# Editing a minibinder against a bacterial pseudouridine synthase

The target is a bacterial pseudouridine synthase.

Target sequence: MEILFEDDDLVAVDKPAGIPVIPGRNGGESLRDRLEAERGAKIWVVHRLDAGTSGALVFAKNAAAHRALSLAFEGREVEKRYLAIVEGEPAGDELRIDVPLHAARKGRMRPARPDEADAKPSVTDVRVLERLGSFSLVEARPLTGRQHQIRVHLKSIGHSLAVDPAYGSRERLELPGAKLERTPLHAARLSLPHPKGGRRLVVEAPLATDLTTFLDALRKPE

Starting binder: MSEEELEDLVDSGIVLLHQFFYAVESGLSAEAAQAKVRREYGESGAMPYFEELLAEFVEATREVVPPERAEELKSQQFDKLEEWAERMRRR

Structure prediction before any mutation:
Amino acid sequence: MEILFEDDDLVAVDKPAGIPVIPGRNGGESLRDRLEAERGAKIWVVHRLDAGTSGALVFAKNAAAHRALSLAFEGREVEKRYLAIVEGEPAGDELRIDVPLHAARKGRMRPARPDEADAKPSVTDVRVLERLGSFSLVEARPLTGRQHQIRVHLKSIGHSLAVDPAYGSRERLELPGAKLERTPLHAARLSLPHPKGGRRLVVEAPLATDLTTFLDALRKPE
Amino acid sequence: MSEEELEDLVDSGIVLLHQFFYAVESGLSAEAAQAKVRREYGESGAMPYFEELLAEFVEATREVVPPERAEELKSQQFDKLEEWAERMRRR
């Protein structure tokens, strides 16, 4: 497990894709359980990434930190930046997707109608970093933290993740010398108040190797 | 059309309506908002259907209308989308 930052109150890791943060409905290995086993100590979940998502993830190491960090995430005191590889080339360089989300069938999320009961306010800012023809690299900054938010919002603007079994057009994608076998979504940066004293802590995770390899393949002329 | 395909179209339509009204509420004219959505979301499979709904709103608001009337017209567009979806389900 790659450690990005650690002190007495919290540990930040670079989550690999393919493992859920907590056990799924059918059980199986979770990142929390793996990290607890490796450390011989309990850790507390304060936020999650989807199983297919990679990047920066923070755990609390004690109950007081757990409470403080949970409040910070719920109070939207955490700034999050993701990198994503999406289908096609968005027409504009920046846009805000302000569309509430609601639970749908099969554990999915969907756009909600206005004033729909149990709909959750959901806002994602998107900025195009690089247009690569059939795909683009974008930065996504969720201002809220709803389940599958970035994935649903990107689908909703017609630029789903290049691979997404639930919201996209394919479960995998191969190019010469590169492939994607998971959602190409990476939590690149978190900025959050430290649970003691409130100083801003910035955690950065380098782009996952499968994603850099895929982008390099797209950038090379044939 | 499968139920899943219909649900995806309805979801796309909901998003297109939200983005259109966000543009209007941010200060664009209804015509400019329609053009913006057409430009940014023209590859959406739902766009051909929702062009008519957007055009109806644009026409209904060519002249200045009171805020409560504008909100009523907005609500009606979402209602028309739901009515369309119900018709497609029944056949």

Every structure and every effect on binding described here comes from computation, not from measurement.

## 1. F78->Q

With F78->Q, predicted affinity falls. In the starting design, F78 on the binder's fourth helix rests against target P114, and the mutant cannot be placed on the target with confidence. Aromatic rings stack well on proline, and a flexible, polar glutamine is probably a poor substitute. The start remains the running best.

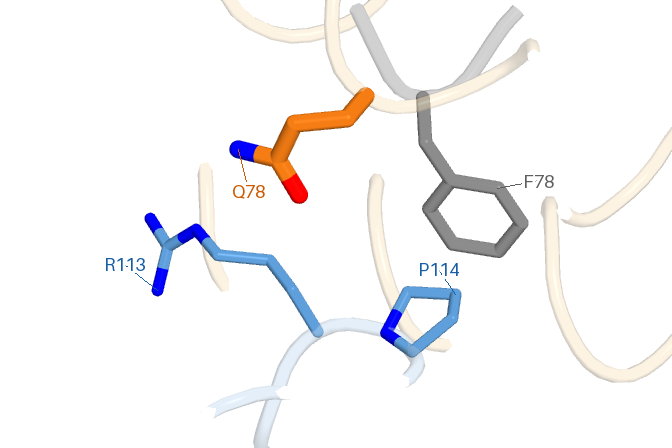
F78->Q laid onto the earlier design's pose near target R113 and P114, with the old side chain gray, the new one orange and target residues blue. Throughout, dashed lines are the polar contacts of just the one model drawn; the text goes by what most predictions agree on, which may be fewer bonds.

## 2. D8->Y

D8->Y leaves predicted affinity about where it was. On the binder's first helix, D8 forms a salt bridge with target K155, whereas tyrosine leans against that same lysine. The new packing may make up for the lost charge pair, but the edit is not kept.

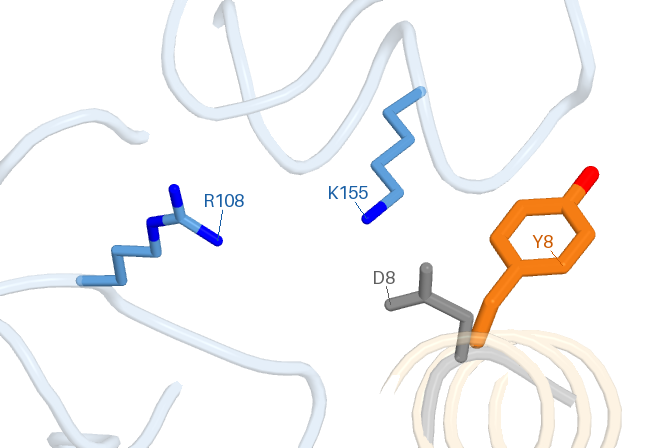
D8->Y beside target R108 and K155.

## 3. E43->S + S75->L

The mutant E43->S + S75->L is far superior by the score. Neither original residue has a stable contact with the target. Now S43, in a binder loop, hydrogen-bonds to target H159. L75, on the fourth helix, lies against target D115 and makes a backbone hydrogen bond to target R113. Binder Q19 also gains a hydrogen bond to the backbone of target R96.

A short hydroxyl side chain suits close polar contact and leucine offers more packing surface, so either edit could be responsible. Both enter the running best.

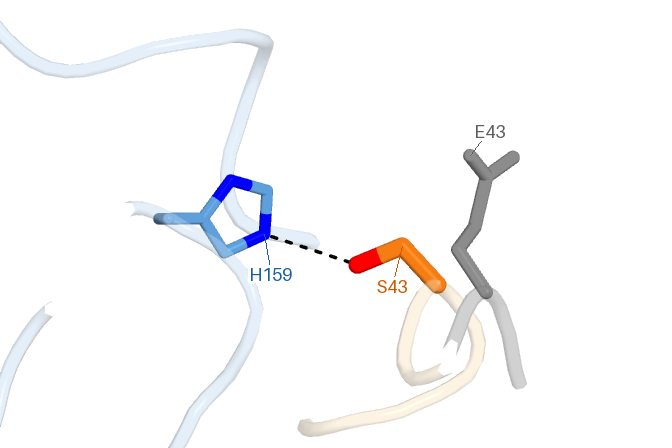
E43->S beside target H159.

## 4. L75->M + D79->I

L75->M + D79->I is strongly disfavored by the calculation. Methionine touches target P114 in place of leucine's contacts, and isoleucine cannot keep the salt bridge that binder D79 makes with target R113. Binder D11 pairs with that arginine instead, while binder F78 loses touch with it and binder H18 leaves target P100 and P114. The pair of edits seems to unsettle the hold on this target loop, and both are dropped.

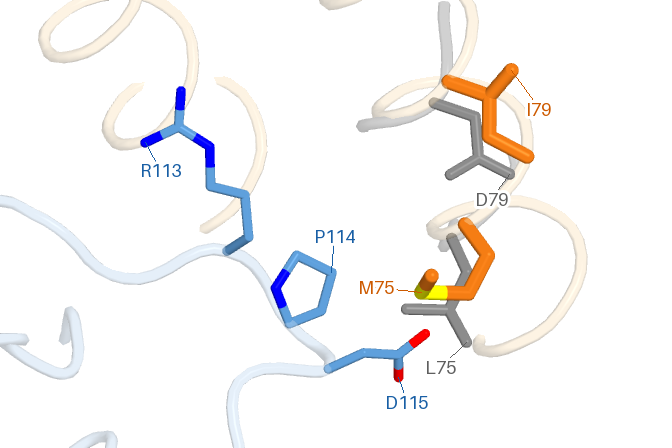
L75->M + D79->I with target R113, P114 and D115.

## 5. D11->E + K74->F

Predicted affinity falls sharply with D11->E + K74->F. In the running best, D11 on the first helix sits against target P111, and K74 on the fourth only grazes target P114. The mutant has no reliable bound arrangement. A longer acid or a bulky ring might crowd these prolines, but the two effects cannot be separated.

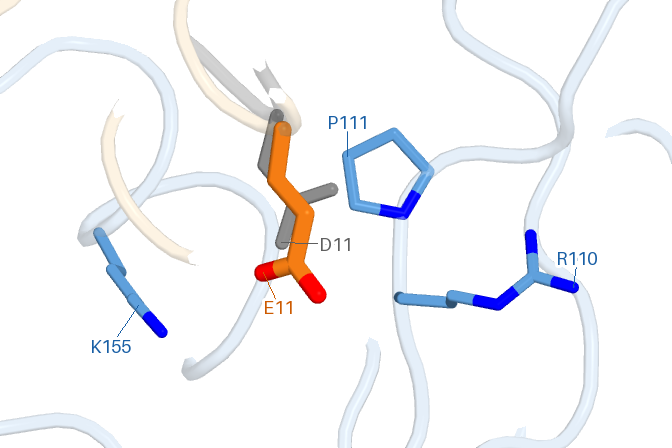
D11->E with target R110, P111 and K155.

## 6. D11->I + V15->K

D11->I + V15->K is far inferior by the score. Binder V15, a helical turn from D11, normally nestles among target V99, P111 and S156, and after the edits the binder's placement is uncertain. Burying a charged lysine in that largely nonpolar patch is a plausible cost, although replacing the aspartate next to target P111 may matter too.

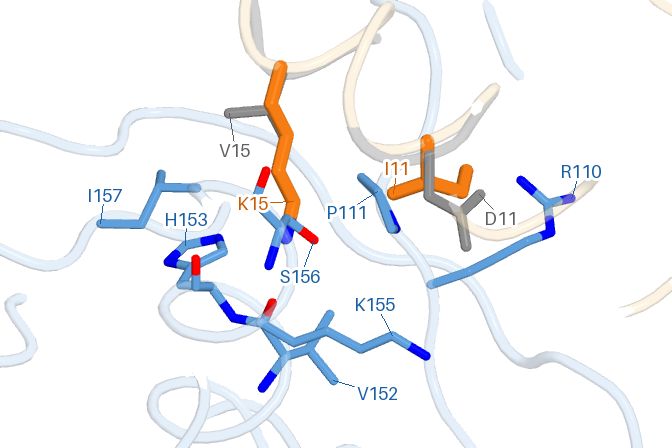
D11->I + V15->K laid onto the earlier design's pose, near target residues including P111, S156 and I157.

## 7. Y41->F

Y41->F raises predicted affinity. On the binder's second helix, either ring lies against target L95 and I157, and removing the hydroxyl may suit these nonpolar neighbors in this setting. Nearby, binder E40 gains a backbone-to-backbone hydrogen bond with target G92, and binder S43 bonds to the backbone of target A91, though binder V15 slips off target S156. The benefit could therefore come from local resettling. F41 joins the running best.

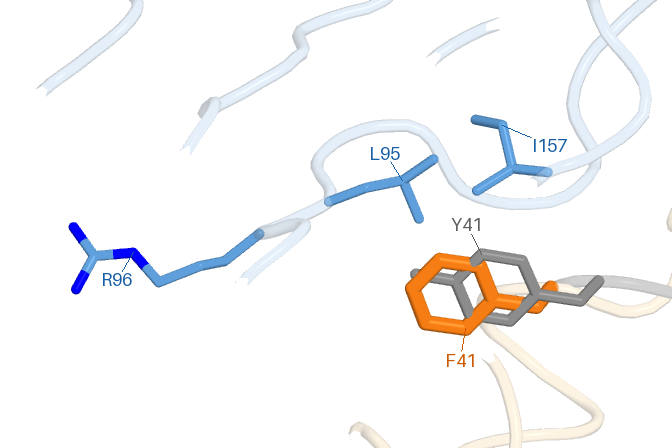
Y41->F with target L95, R96 and I157.

## 8. F41->Y + R62->G

The calculation disfavors F41->Y + R62->G. The restored tyrosine still meets target L95 and I157, and binder position 62, in a loop, has no lasting target contact before or after. The contacts do not explain the decline. The returning hydroxyl or a floppier glycine loop could contribute, and neither edit is kept.

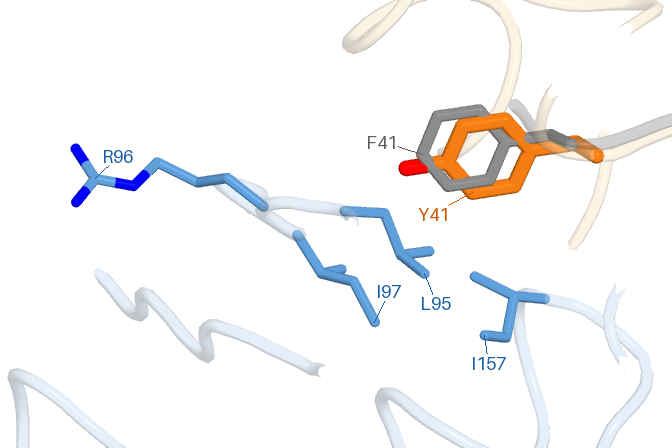
F41->Y with target L95, R96, I97 and I157.

## 9. S12->Q + E40->Q

S12->Q + E40->Q is favored by the calculation. On the first helix, Q12 trades serine's hydrogen bond to the backbone of target S156 for packing against that residue. On the second, Q40 keeps the backbone bond with target G92 and exchanges contact with target L95 for a hydrogen bond to the backbone of target E94. Binder V15 regains target S156, and binder Q19 shifts its bond from the backbone of target R96 to that of D98.

Glutamine's reach and neutral amide may suit these sites, though neither edit can be credited alone. Both are carried forward.

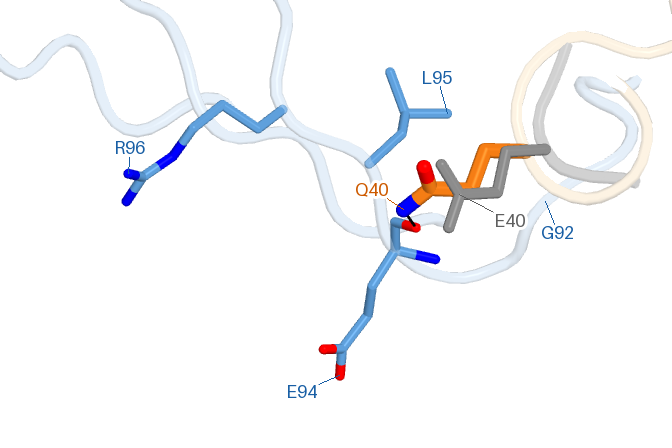
E40->Q with target G92, E94, L95 and R96.

## 10. Q12->M + Q40->S

With Q12->M + Q40->S, predicted affinity falls steeply. Methionine still touches target S156, but serine loses both of the hydrogen bonds Q40 made and only brushes target L95, I157 and H159. Binder H18, Y22 and F41 also come away from target P100, D98 and L95, respectively. Losing polarity at position 12, reach at position 40, or both may loosen a wide stretch of the interface.

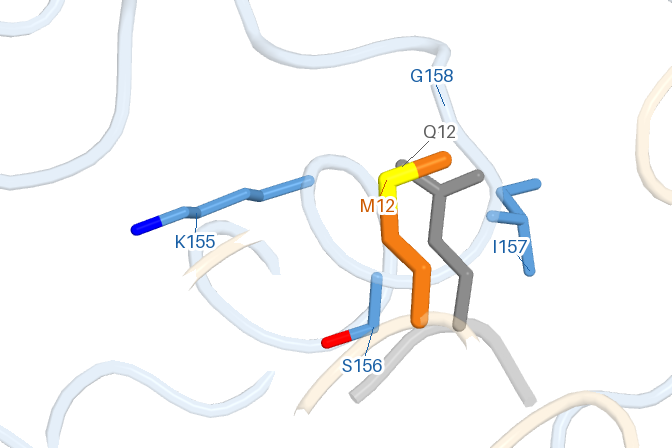
Q12->M with target K155, S156, I157 and G158.

## 11. I14->F

I14->F is far inferior by the score. Isoleucine on the first helix fits against target P111, while phenylalanine reaches target R113 and P114 instead. Binder H18 loses target P100 and P114, and binder F78 loses target R113, which gains a salt bridge to binder D11. The larger ring appears to displace its neighbors from the target loop, so I14 stays.

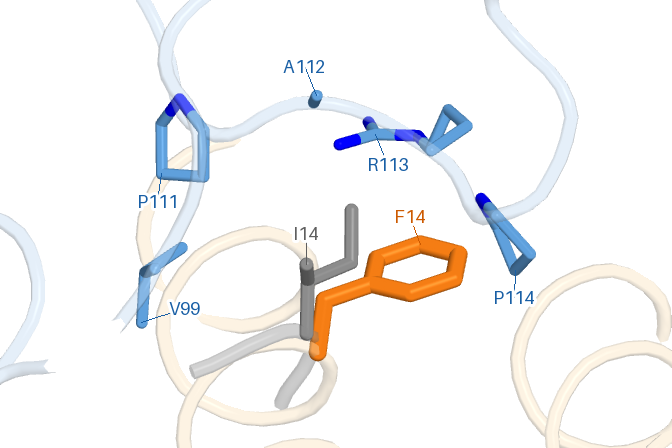
I14->F with target V99, P111, A112, R113 and P114.

## 12. D79->L

D79->L brings a large fall in predicted affinity. The fourth helix loses this aspartate's salt bridge to target R113, and leucine finds no stable partner. Binder I14 moves from target P111 to R113, while binder H18 loses both target P114 and its hydrogen bond to the backbone of target A112. Together with mutant 4, this suggests that the charge pair helps hold the target loop where the first helix can use it.

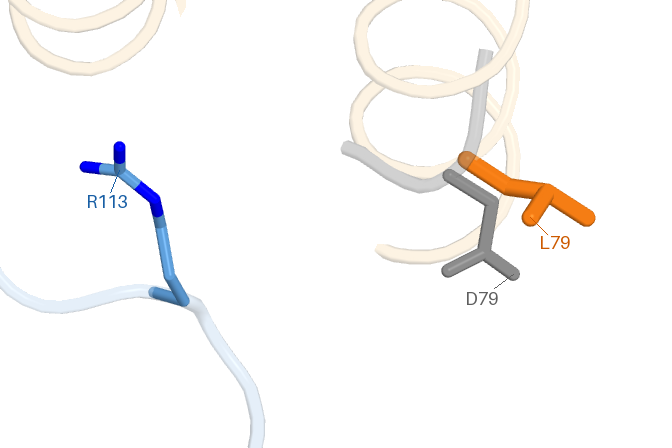
D79->L beside target R113.

## 13. L17->F

The calculation is about neutral on L17->F. Although this position is on the binder's first helix, neither side chain engages the target consistently. The extra bulk presumably sits clear of the interface, and the running best keeps its leucine.

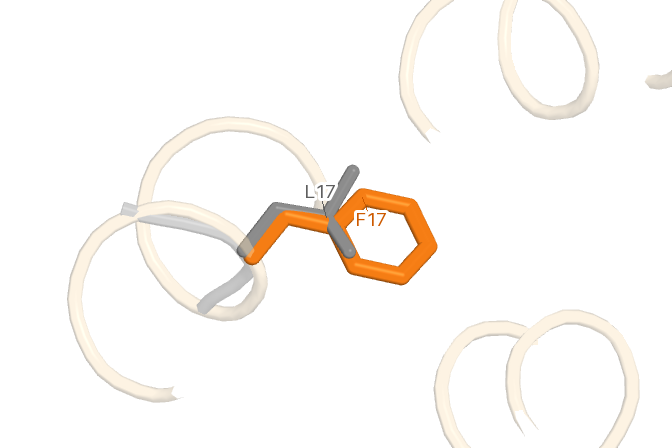
L17->F, with no target residue near enough to draw.

## 14. Q40->D

Q40->D is roughly level by the score. Aspartate retains the backbone bond with target G92 and touches target L95 instead of bonding to target E94. Binder Q19 switches back from the backbone of target D98 to that of R96. The shared G92 bond may matter more than the side chain's charge. Q40 stays in place.

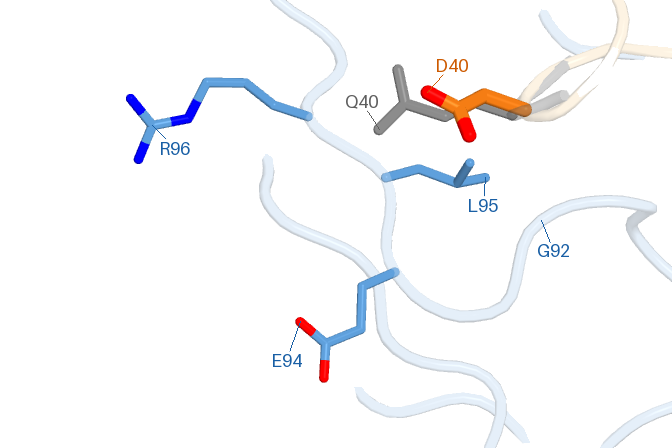
Q40->D with target G92, E94, L95 and R96.

## 15. V15->I + F78->E

V15->I + F78->E is heavily disfavored by the calculation. In the running best, V15 fits among target V99, P111 and S156, and F78 covers target R113 and P114. No trustworthy pose emerges for the mutant. Losing the ring probably hurts, as in mutant 1, but isoleucine's extra carbon may also crowd its site.

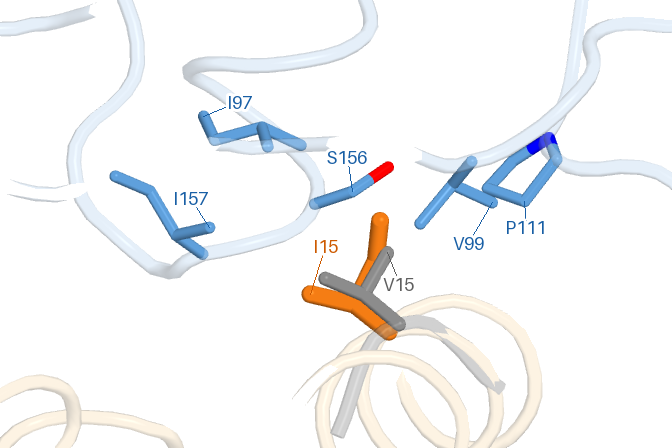
V15->I with target I97, V99, P111, S156 and I157.

## 16. Q12->L

Predicted affinity falls a long way with Q12->L. Leucine settles against target I157, where glutamine met target S156. Along the same helix, binder I14 picks up target R113, binder H18 loses target A112 and P114, and binder Y22 leaves target D98. A nonpolar residue here may shift the whole helix, which would also fit the methionine in mutant 10.

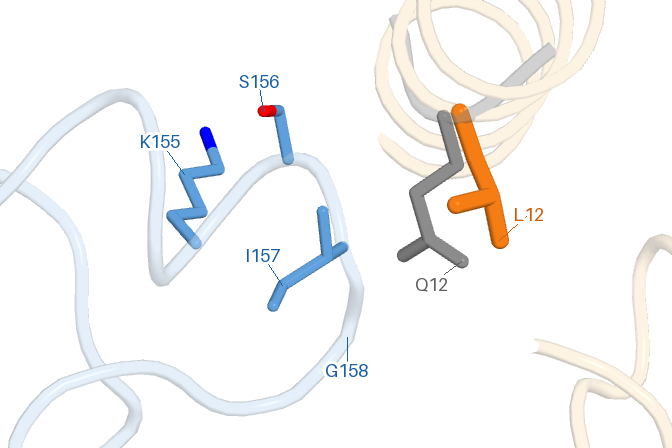
Q12->L with target K155, S156, I157 and G158.

## 17. F41->Y

F41->Y on its own leaves predicted affinity essentially unchanged. Both rings contact target L95 and I157. Binder V15 loses target P111, and binder Q19 moves its bond from the backbone of target D98 to that of R96. The advantage of phenylalanine in mutant 7 thus seems to depend on the surrounding sequence, and R62->G may have contributed to the decline in mutant 8. F41 is retained.

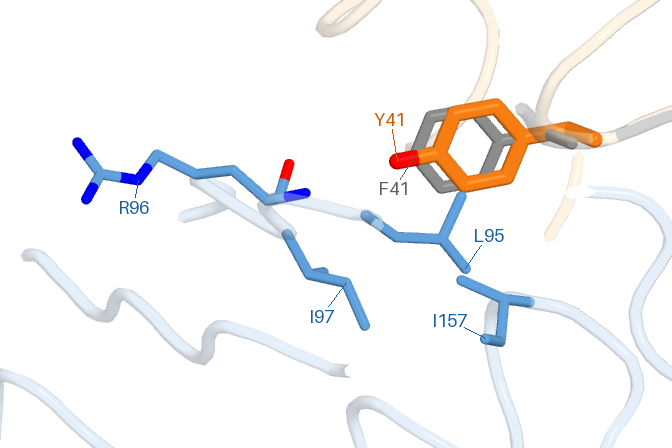
F41->Y beside target L95, R96, I97 and I157.

## The overall best

The best design is mutant 9, which carries S12->Q + E40->Q + Y41->F + E43->S + S75->L. It is far superior to the start by the score, and its interface is predicted with confidence.

Final binder: MSEEELEDLVDQGIVLLHQFFYAVESGLSAEAAQAKVRRQFGSSGAMPYFEELLAEFVEATREVVPPERAEELKLQQFDKLEEWAERMRRR

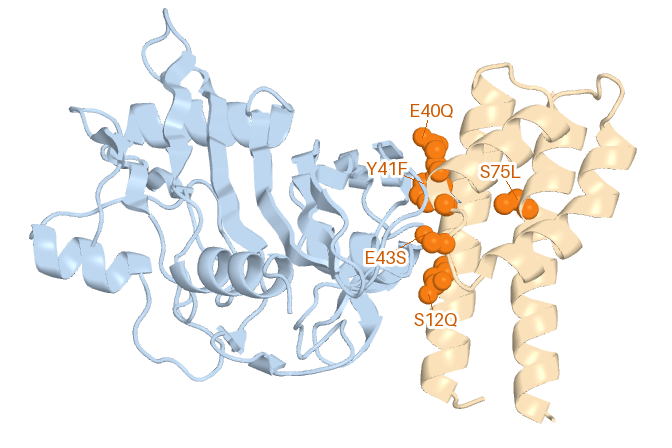
The whole final complex, with the target pale blue, the binder pale orange and side chains that differ from the start as orange spheres.

## What this target wants

Around the target loop from P111 to D115, the predictions favor closely fitted packing backed by a charge pair. That means a moderately sized I14 against target P111, an aromatic F78 over target R113 and P114, and an acidic D79 paired with that arginine. Binder V15 and H18 link this loop to target V99, and H18 loses contacts in several of the most disfavored mutants.

Elsewhere, the predictions favor an aromatic ring at binder position 41 against target L95 and I157, and polar Q12 beside target S156. Glutamine or aspartate serves at binder position 40, each keeping the backbone bond to target G92. A small polar S43 and a nonpolar L75 are favored as a pair, while binder positions 8 and 17 each tolerate the ring tried there.

The calculations argue against a bulky ring at binder position 14, nonpolar replacements at 12 or 79, and polar replacements at 78. A charge at 15 also looks risky, though it appears only alongside another edit. A new contact tends not to pay when it costs the neighboring residues theirs.